# Side-chain choices in a minibinder against a zebrafish CS domain

The target was the CS domain of very-long-chain (3R)-3-hydroxyacyl-CoA dehydratase from Danio rerio: ALTPHVYWAQRHGEIYLRVEISDAQDLSIGVEENILQFRGQGHGAKGENEYEFSLEFLKPVKPEVKHKSTQRQVNITVRKQEEVWWNRLT

The starting design, and first lead, was an 87-residue minibinder: GKRFFVYVEDEGYTADAYIYDEEPDSDGYYYYLVNLFDKNDNVVETKIVRARLIEQKPNRAFEGVITLPDGRRIPLAIFENASRVLQ

Here is the predicted structure of the unmutated complex.
Amino acid sequence: ALTPHVYWAQRHGEIYLRVEISDAQDLSIGVEENILQFRGQGHGAKGENEYEFSLEFLKPVKPEVKHKSTQRQVNITVRKQEEVWWNRLT
Amino acid sequence: GKRFFVYVEDEGYTADAYIYDEEPDSDGYYYYLVNLFDKNDNVVETKIVRARLIEQKPNRAFEGVITLPDGRRIPLAIFENASRVLQ
Repeated sequence: ALTPHVYWAQRHGEIYLRVEISDAQDLSIGVEENILQFRGQGHGAKGENEYEFSLEFLKPVKPEVKHKSTQRQVNITVRKQEEVWWNRLT
Repeated sequence: GKRFFVYVEDEGYTADAYIYDEEPDSDGYYYYLVNLFDKNDNVVETKIVRARLIEQKPNRAFEGVITLPDGRRIPLAIFENASRVLQ
């Protein structure tokens, strides 16, 4: 599996990830013990492939994960445990 | 034009945003050209959105509203220079 391009942003209470994979299928996305794990099939930075990544959040997050997939990208939303601004994601 | 990360506060839509004016107006608001997409990635609205800066660090974040032809107002957040996590 290959590593996709991933971008992040935040608000007070939420972390947003944009995973640059078009037409993503067979998505597996979850958060356990403050670690987000992602796997999916689609067209990314290195062509049509299986893509995966994981990351450990800088500060505690809630395990509930929202995501939506479009023909252009996969958007992921995770709620922060404490509503504070982070200086970095990991 | 650089495509900005946009979060749309409605699950039926996604969006892209681009700088419309490089400088804020006299009241401190910024303007972005926003393309709103439905679940099938059809463009359903293209508008200039007036946005307020809500956070300066580590990346600037803005909030605004896009109004659909049917009058619904959909909140959105625009993130300048969303940081790349993975290469």

The site centred on the target strands carrying Val6 to Arg11 and Tyr16 to Arg18. It extended to the target's Lys68, its loop from Thr70 to Gln73, and its Trp85 and Leu89. All structures and binding outcomes here were computed predictions, not measurements.

## The binder's tail and the central strands

The first mutant combined Val85→Leu and Leu86→Trp, and was predicted to match the current lead. Binder Val85 had no stable partner, whereas leucine made a backbone hydrogen bond with target Val6 and lay against target Val6, Trp8 and Leu89. The tryptophan kept its predecessor's contacts with target Thr3 and Phe53 and added Val6 and Leu55. The extra contacts brought no evident benefit, and neither mutation was kept.

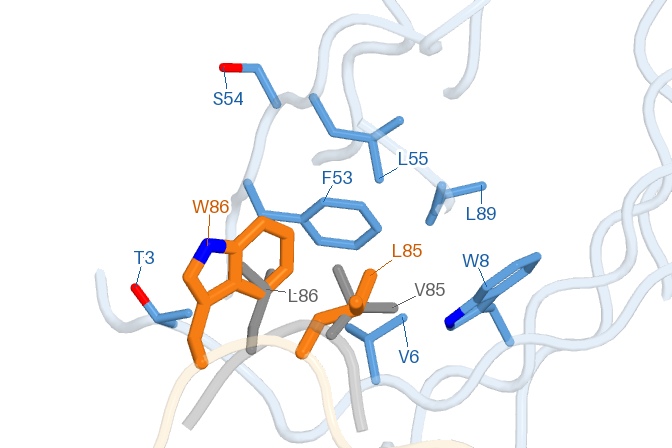
Binder Val85→Leu and Leu86→Trp near target Thr3, Val6, Trp8 and Phe53, with old side chains gray, new ones orange and target residues blue. In every panel, a dashed line is a polar contact in that particular model; the text follows the consensus of the predictions, so the two can differ.

Adding Phe37→Glu and Glu55→Tyr left predicted binding about the same. Binder position 37 traded packing against target Arg72 for a salt bridge to it, while position 55 stayed against target Trp85. Binder Thr14 lost its hydrogen bond to that arginine, so gains and losses may have cancelled.

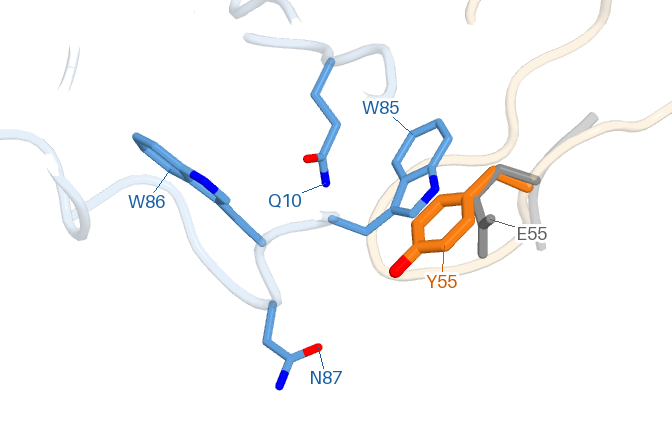
Binder Glu55→Tyr beside target Gln10, Trp85 and Asn87.

My read on Phe5→Ser with Ala77→Arg was a large loss in predicted affinity. Binder Phe5, in the first strand, had rested on target Trp8, Ala9, Tyr16, Leu17 and Arg18, while binder Ala77 grazed target Arg11. The mutant could not be placed reliably. Serine may have left the patch uncovered, and the new arginine may have repelled target Arg11.

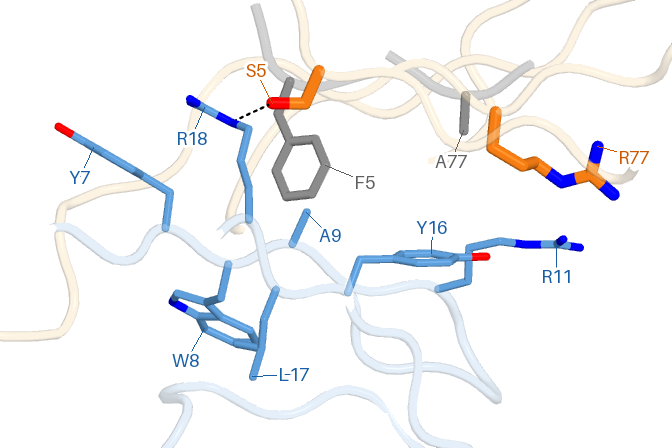
Binder Phe5→Ser and Ala77→Arg with target Trp8, Arg11, Tyr16 and Arg18.

The pair Ser83→Gly and Arg84→Ser stood level with the current lead in the predictions. Before and after, both binder positions only brushed the target around Val6, so there was apparently little to lose.

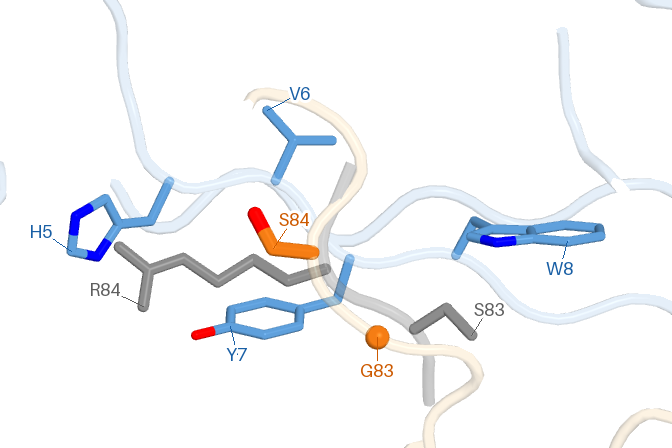
Binder Ser83→Gly and Arg84→Ser near target Val6, Tyr7 and Trp8.

Introducing Glu11→Asn and Arg84→Thr was expected to make no real difference to binding. Both original residues had been marginal to the interface. Binder Asn11 gained a backbone hydrogen bond to target Lys68, and binder Thr84 hydrogen-bonded to target Val6 and met target Trp8 and Leu89. Again, a better-connected tail did not displace the current lead.

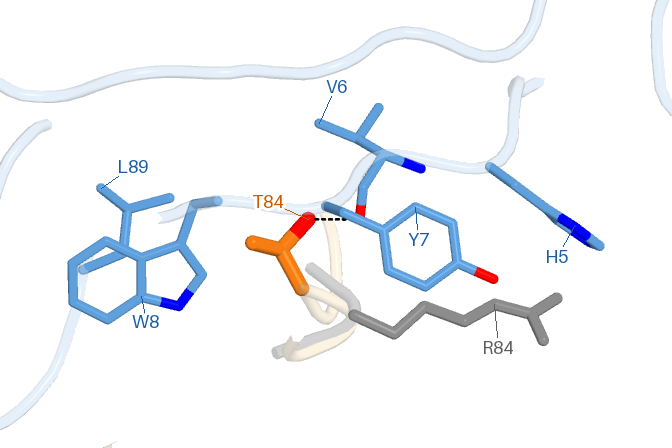
Binder Arg84→Thr with target Val6, Trp8 and Leu89.

For Phe5→Thr with Asn40→Ser, the forecast was a large drop in affinity. No dependable bound structure emerged. Binder Asn40 had only skimmed target Gln71, so the likelier cause was removal of the binder's Phe5 ring, whose broad surface a small polar side chain cannot replace.

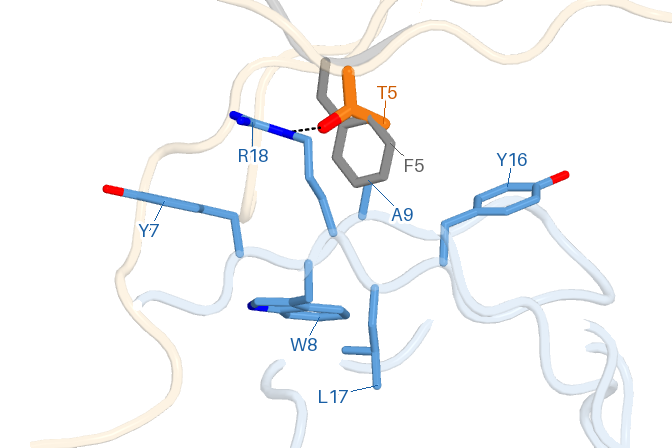
Binder Phe5→Thr facing target Trp8, Ala9, Tyr16 and Arg18.

## The target's Arg72 loop and the rim of the site

Tyr7→Phe and Asp41→Thr together were predicted to underperform the current lead. Binder Tyr7 had lain against target Arg11 and Tyr16. Binder Asp41 had formed a salt bridge with target Arg72 and a hydrogen bond to the backbone of target Gln71. The mutant's placement was uncertain, but losing that charge plausibly cost more than losing the tyrosine hydroxyl.

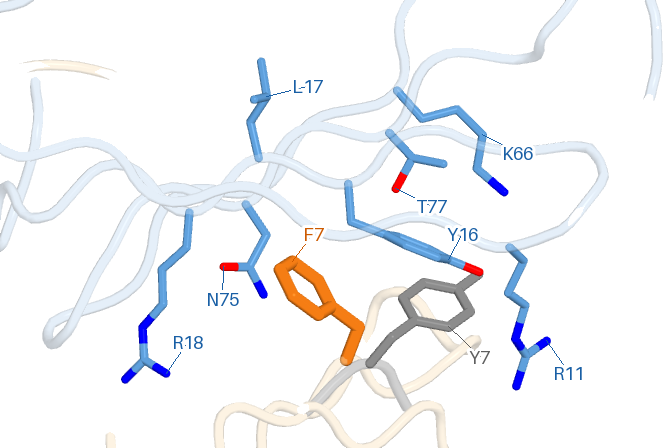
Binder Tyr7→Phe near target Arg11, Tyr16 and Asn75.

With Arg3→Tyr and Phe37→Tyr, modelled binding was essentially unchanged. Binder Arg3 had paired with target Glu20 while sitting near the like charges of target Arg18 and Arg72. Tyrosine removed attraction and repulsion together, perhaps an even trade. Binder position 37 also slipped out of regular contact with target Arg72.

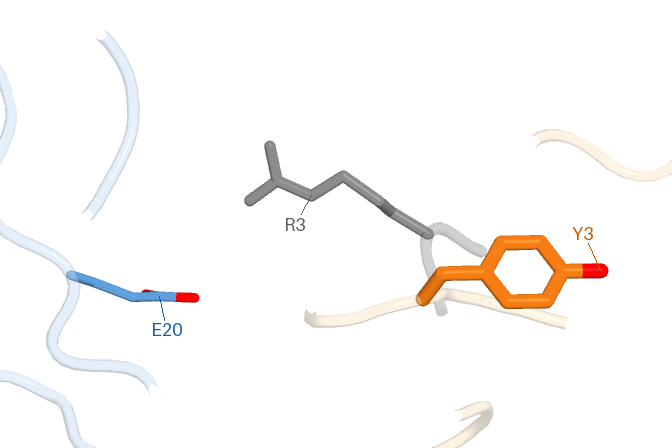
Binder Arg3→Tyr and target Glu20.

My reading of Glu55→Phe with Leu86→His was no real change in predicted affinity. Binder position 55 still leaned on target Trp85, as it had with glutamate or tyrosine. The more polar histidine let go of target Thr3 and Phe53, and binder Tyr13 lost its backbone hydrogen bond to target Lys68. The tip of the tail apparently contributed little.

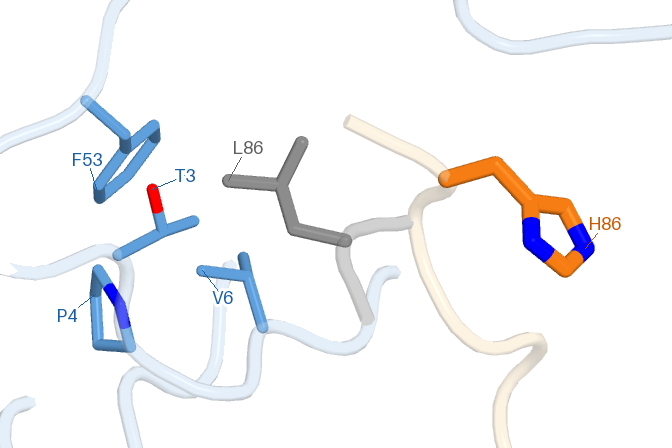
Binder Leu86→His near target Thr3, Val6 and Phe53.

The mutant carrying Phe37→Ser and Asp41→His fell behind the current lead in the predictions. Both original binder residues had held target Arg72, one by packing and one by charge, and the mutant had no trustworthy placement. Since other replacements of binder Phe37 had been tolerated, suspicion fell more on the missing aspartate.

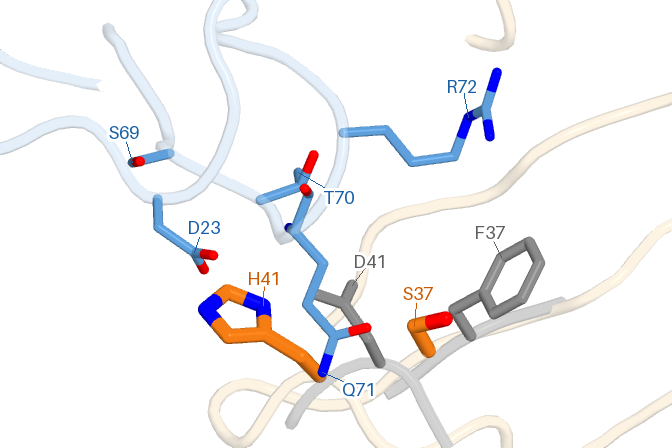
Binder Phe37→Ser and Asp41→His beside target Thr70, Gln71 and Arg72.

## Facing the target's Arg11, Tyr16 and Thr70

Adding Tyr7→Val and Ala77→Leu was predicted to make binding much tighter. Binder Val7 kept the contact with target Tyr16 but gave up target Arg11, while binder Leu77, in the sixth strand, reached both. Binder Glu55 also settled against that arginine, although binder Arg3 and Glu9 lost their salt bridges. Leucine can cover an aromatic ring and the hydrocarbon stem of an arginine, so it may have filled space that alanine left empty. The two effects could not be separated here, and both mutations entered the current lead.

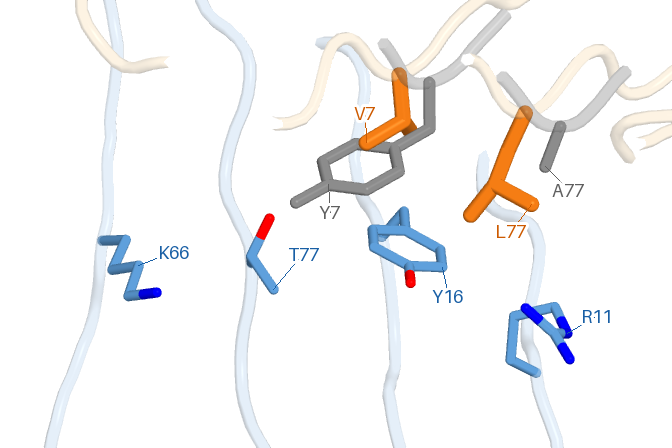
Binder Tyr7→Val and Ala77→Leu with target Arg11 and Tyr16.

I read Phe4→Leu with Thr14→Asp as a gain in predicted affinity. Binder position 4 only grazed target Arg18 with either side chain. In the second strand, binder Thr14 had touched target Lys68 and Thr70 and hydrogen-bonded to target Arg72, whereas aspartate concentrated on Thr70 and made its hydrogen bond there. A negative charge may suit this positively charged neighbourhood, though no new salt bridge appeared and neither mutation was tested alone. Both were carried forward.

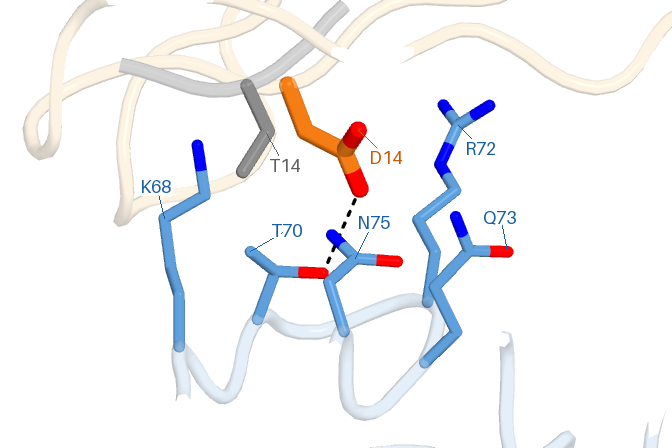
Binder Thr14→Asp among target Lys68, Thr70, Arg72 and Asn75.

Phe37→Tyr paired with Phe79→Gln was computed to underperform the current lead. Binder position 37 stayed against target Arg72. Binder Phe79 had spanned target Ala9, Gln10, Arg11 and Tyr16, but glutamine retained only Ala9 and added a hydrogen bond to the backbone of target Trp8. Binder Asp14 also lost its hold on target Thr70. The new polar bond probably could not repay the loss of broad aromatic packing.

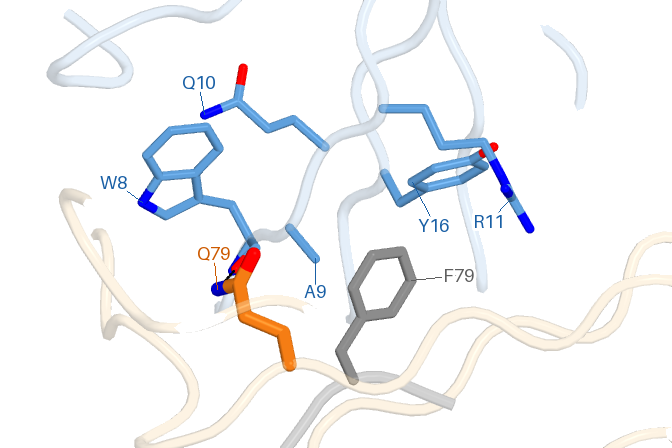
Binder Phe79→Gln with target Trp8, Ala9, Gln10, Arg11 and Tyr16.

Putting Val7→Phe and Phe37→Tyr into the binder left expected binding about where it was. The phenylalanine kept target Tyr16 and added target Asn75, and the tyrosine remained on target Arg72. Since a ring at binder position 7 was tolerated, the earlier large gain seemed to owe more to binder Leu77 than to shrinking this side chain. The current lead kept its valine.

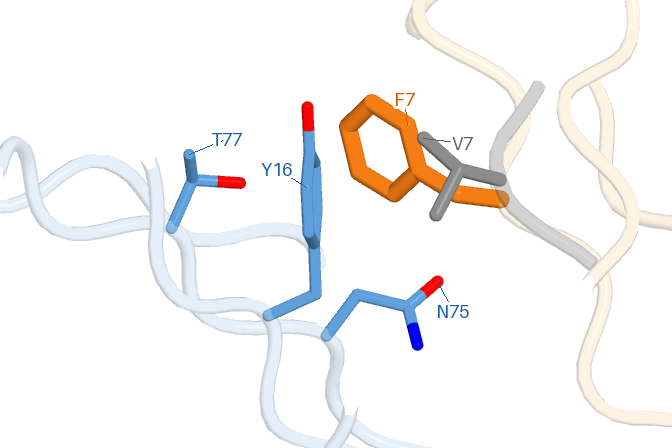
Binder Val7→Phe near target Tyr16, Asn75 and Thr77.

My call on Pro58→Glu with Leu77→Ile was a loss in modelled affinity. Binder Pro58 had sat in a loop against target Gln10 and Trp85, whereas glutamate scarcely reached the tryptophan. Isoleucine kept target Arg11 but lost target Tyr16, and binder Glu55 lost its salt bridge to that arginine. Isoleucine branches closer to the backbone than leucine, which may have spoiled the fit, though losing the rigid proline could have mattered as much.

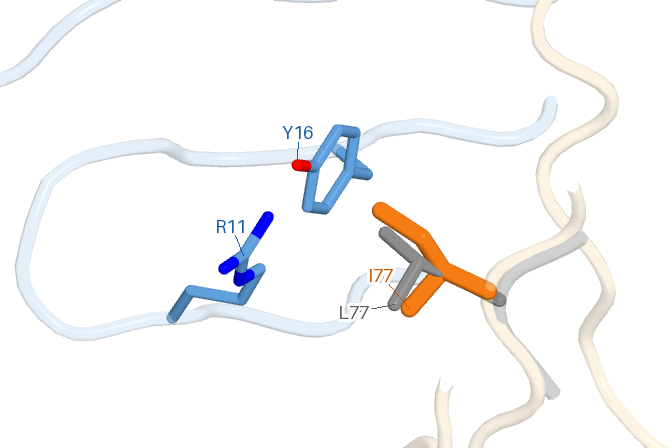
Binder Leu77→Ile facing target Arg11 and Tyr16.

## The binder's loops along the edges of the site

The combination of Asp41→Tyr and Asn59→Gly ranked far below the current lead in the predictions. Binder Tyr41 still touched target Gln71 and both lay against and hydrogen-bonded to target Arg72, but the salt bridge was gone. Binder Asn59 had rested on target Ala9 and hydrogen-bonded to the backbone of target Gln10, and glycine did neither. Either loss could have hurt, and glycine may also have loosened the loop.

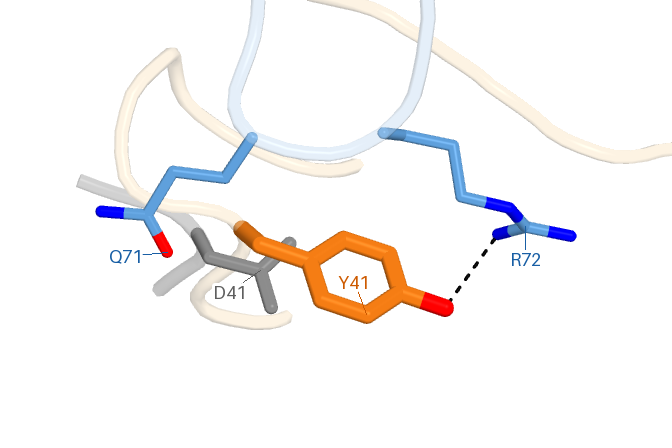
Binder Asp41→Tyr beside target Gln71 and Arg72.

Adding Ile54→Gln and Ser83→Gly was expected to tighten binding. Binder position 54 remained at the fringe of target Arg11. Binder position 83, which by now shared a backbone hydrogen bond with target Trp8, kept that bond but lost its packing there. Elsewhere, binder Glu63 gained a salt bridge with target Arg11. That may have helped, but the mutated residues' own contacts did not explain the gain. Both mutations joined the current lead.

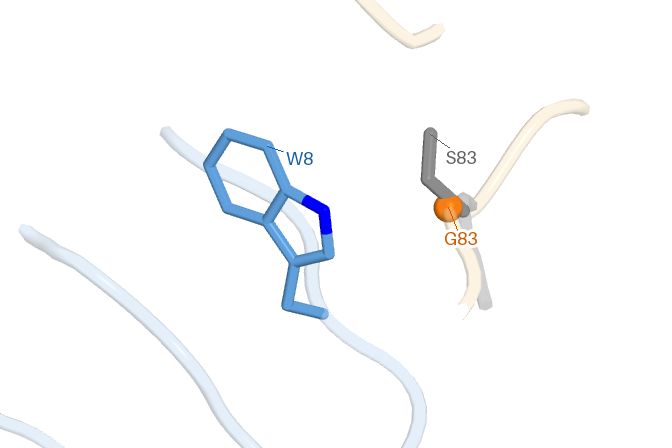
Binder Ser83→Gly and target Trp8.

My read on Asn59→Gly with Arg84→Ser was a large loss in predicted affinity. Binder position 84 lay against target Tyr7 with either side chain. Glycine again gave up the asparagine's packing on target Ala9 and its hydrogen bond to target Gln10, and neighbouring binder Pro58 lost its contact with Gln10. Both mutants containing Asn59→Gly had fallen sharply, while Arg84→Ser had been tolerated earlier, which pointed to the missing asparagine as the likelier cause.

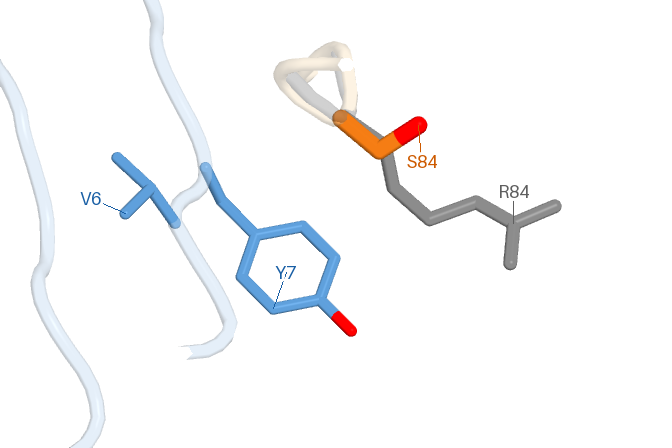
Binder Arg84→Ser near target Val6 and Tyr7.

## The interface as a whole

The best design of the series was: GKRLFVVVEDEGYDADAYIYDEEPDSDGYYYYLVNLFDKNDNVVETKIVRARLQEQKPNRAFEGVITLPDGRRIPLLIFENAGRVLQ

It carried Phe4→Leu, Tyr7→Val, Thr14→Asp, Ile54→Gln, Ala77→Leu and Ser83→Gly. Its predicted binding was far better than that of the starting design, and its interface was modelled with confidence.

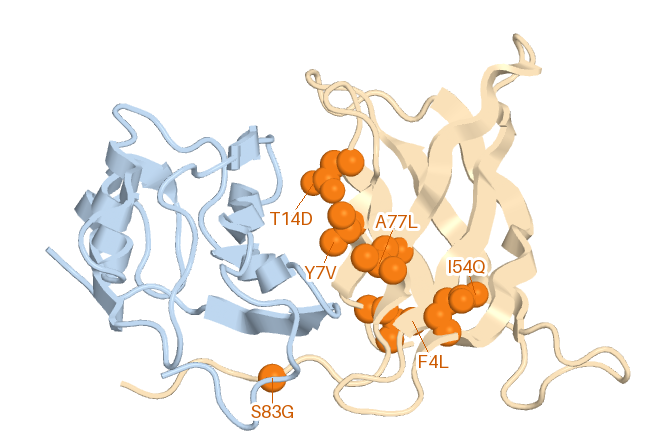
The final complex, with the target pale blue, the binder pale orange and the side chains that differ from the start as orange spheres.

The predictions favoured a binder that covered the target's central strands with hydrophobic side chains: phenylalanine at binder positions 5 and 79, and leucine at 77 against target Arg11 and Tyr16. Binder position 7 accepted either valine or phenylalanine. Around this core, they favoured well-placed polar groups, with binder Asp41 paired to target Arg72, binder Asn59 bonded to the backbone of target Gln10, and binder Asp14 bonded to target Thr70 and Asn75. In the best design, binder Glu55 and Glu63 also both formed salt bridges with target Arg11.

Because the mutations came in pairs, these preferences remained inferences. The predictions argued against small polar residues at binder position 5, glutamine at 79, arginine or isoleucine at 77, glutamate at 58, glycine at 59, and removing the negative charge at 41. Binder position 37 was more forgiving, and extra contacts from tail positions 84 to 86 brought no evident predicted gain.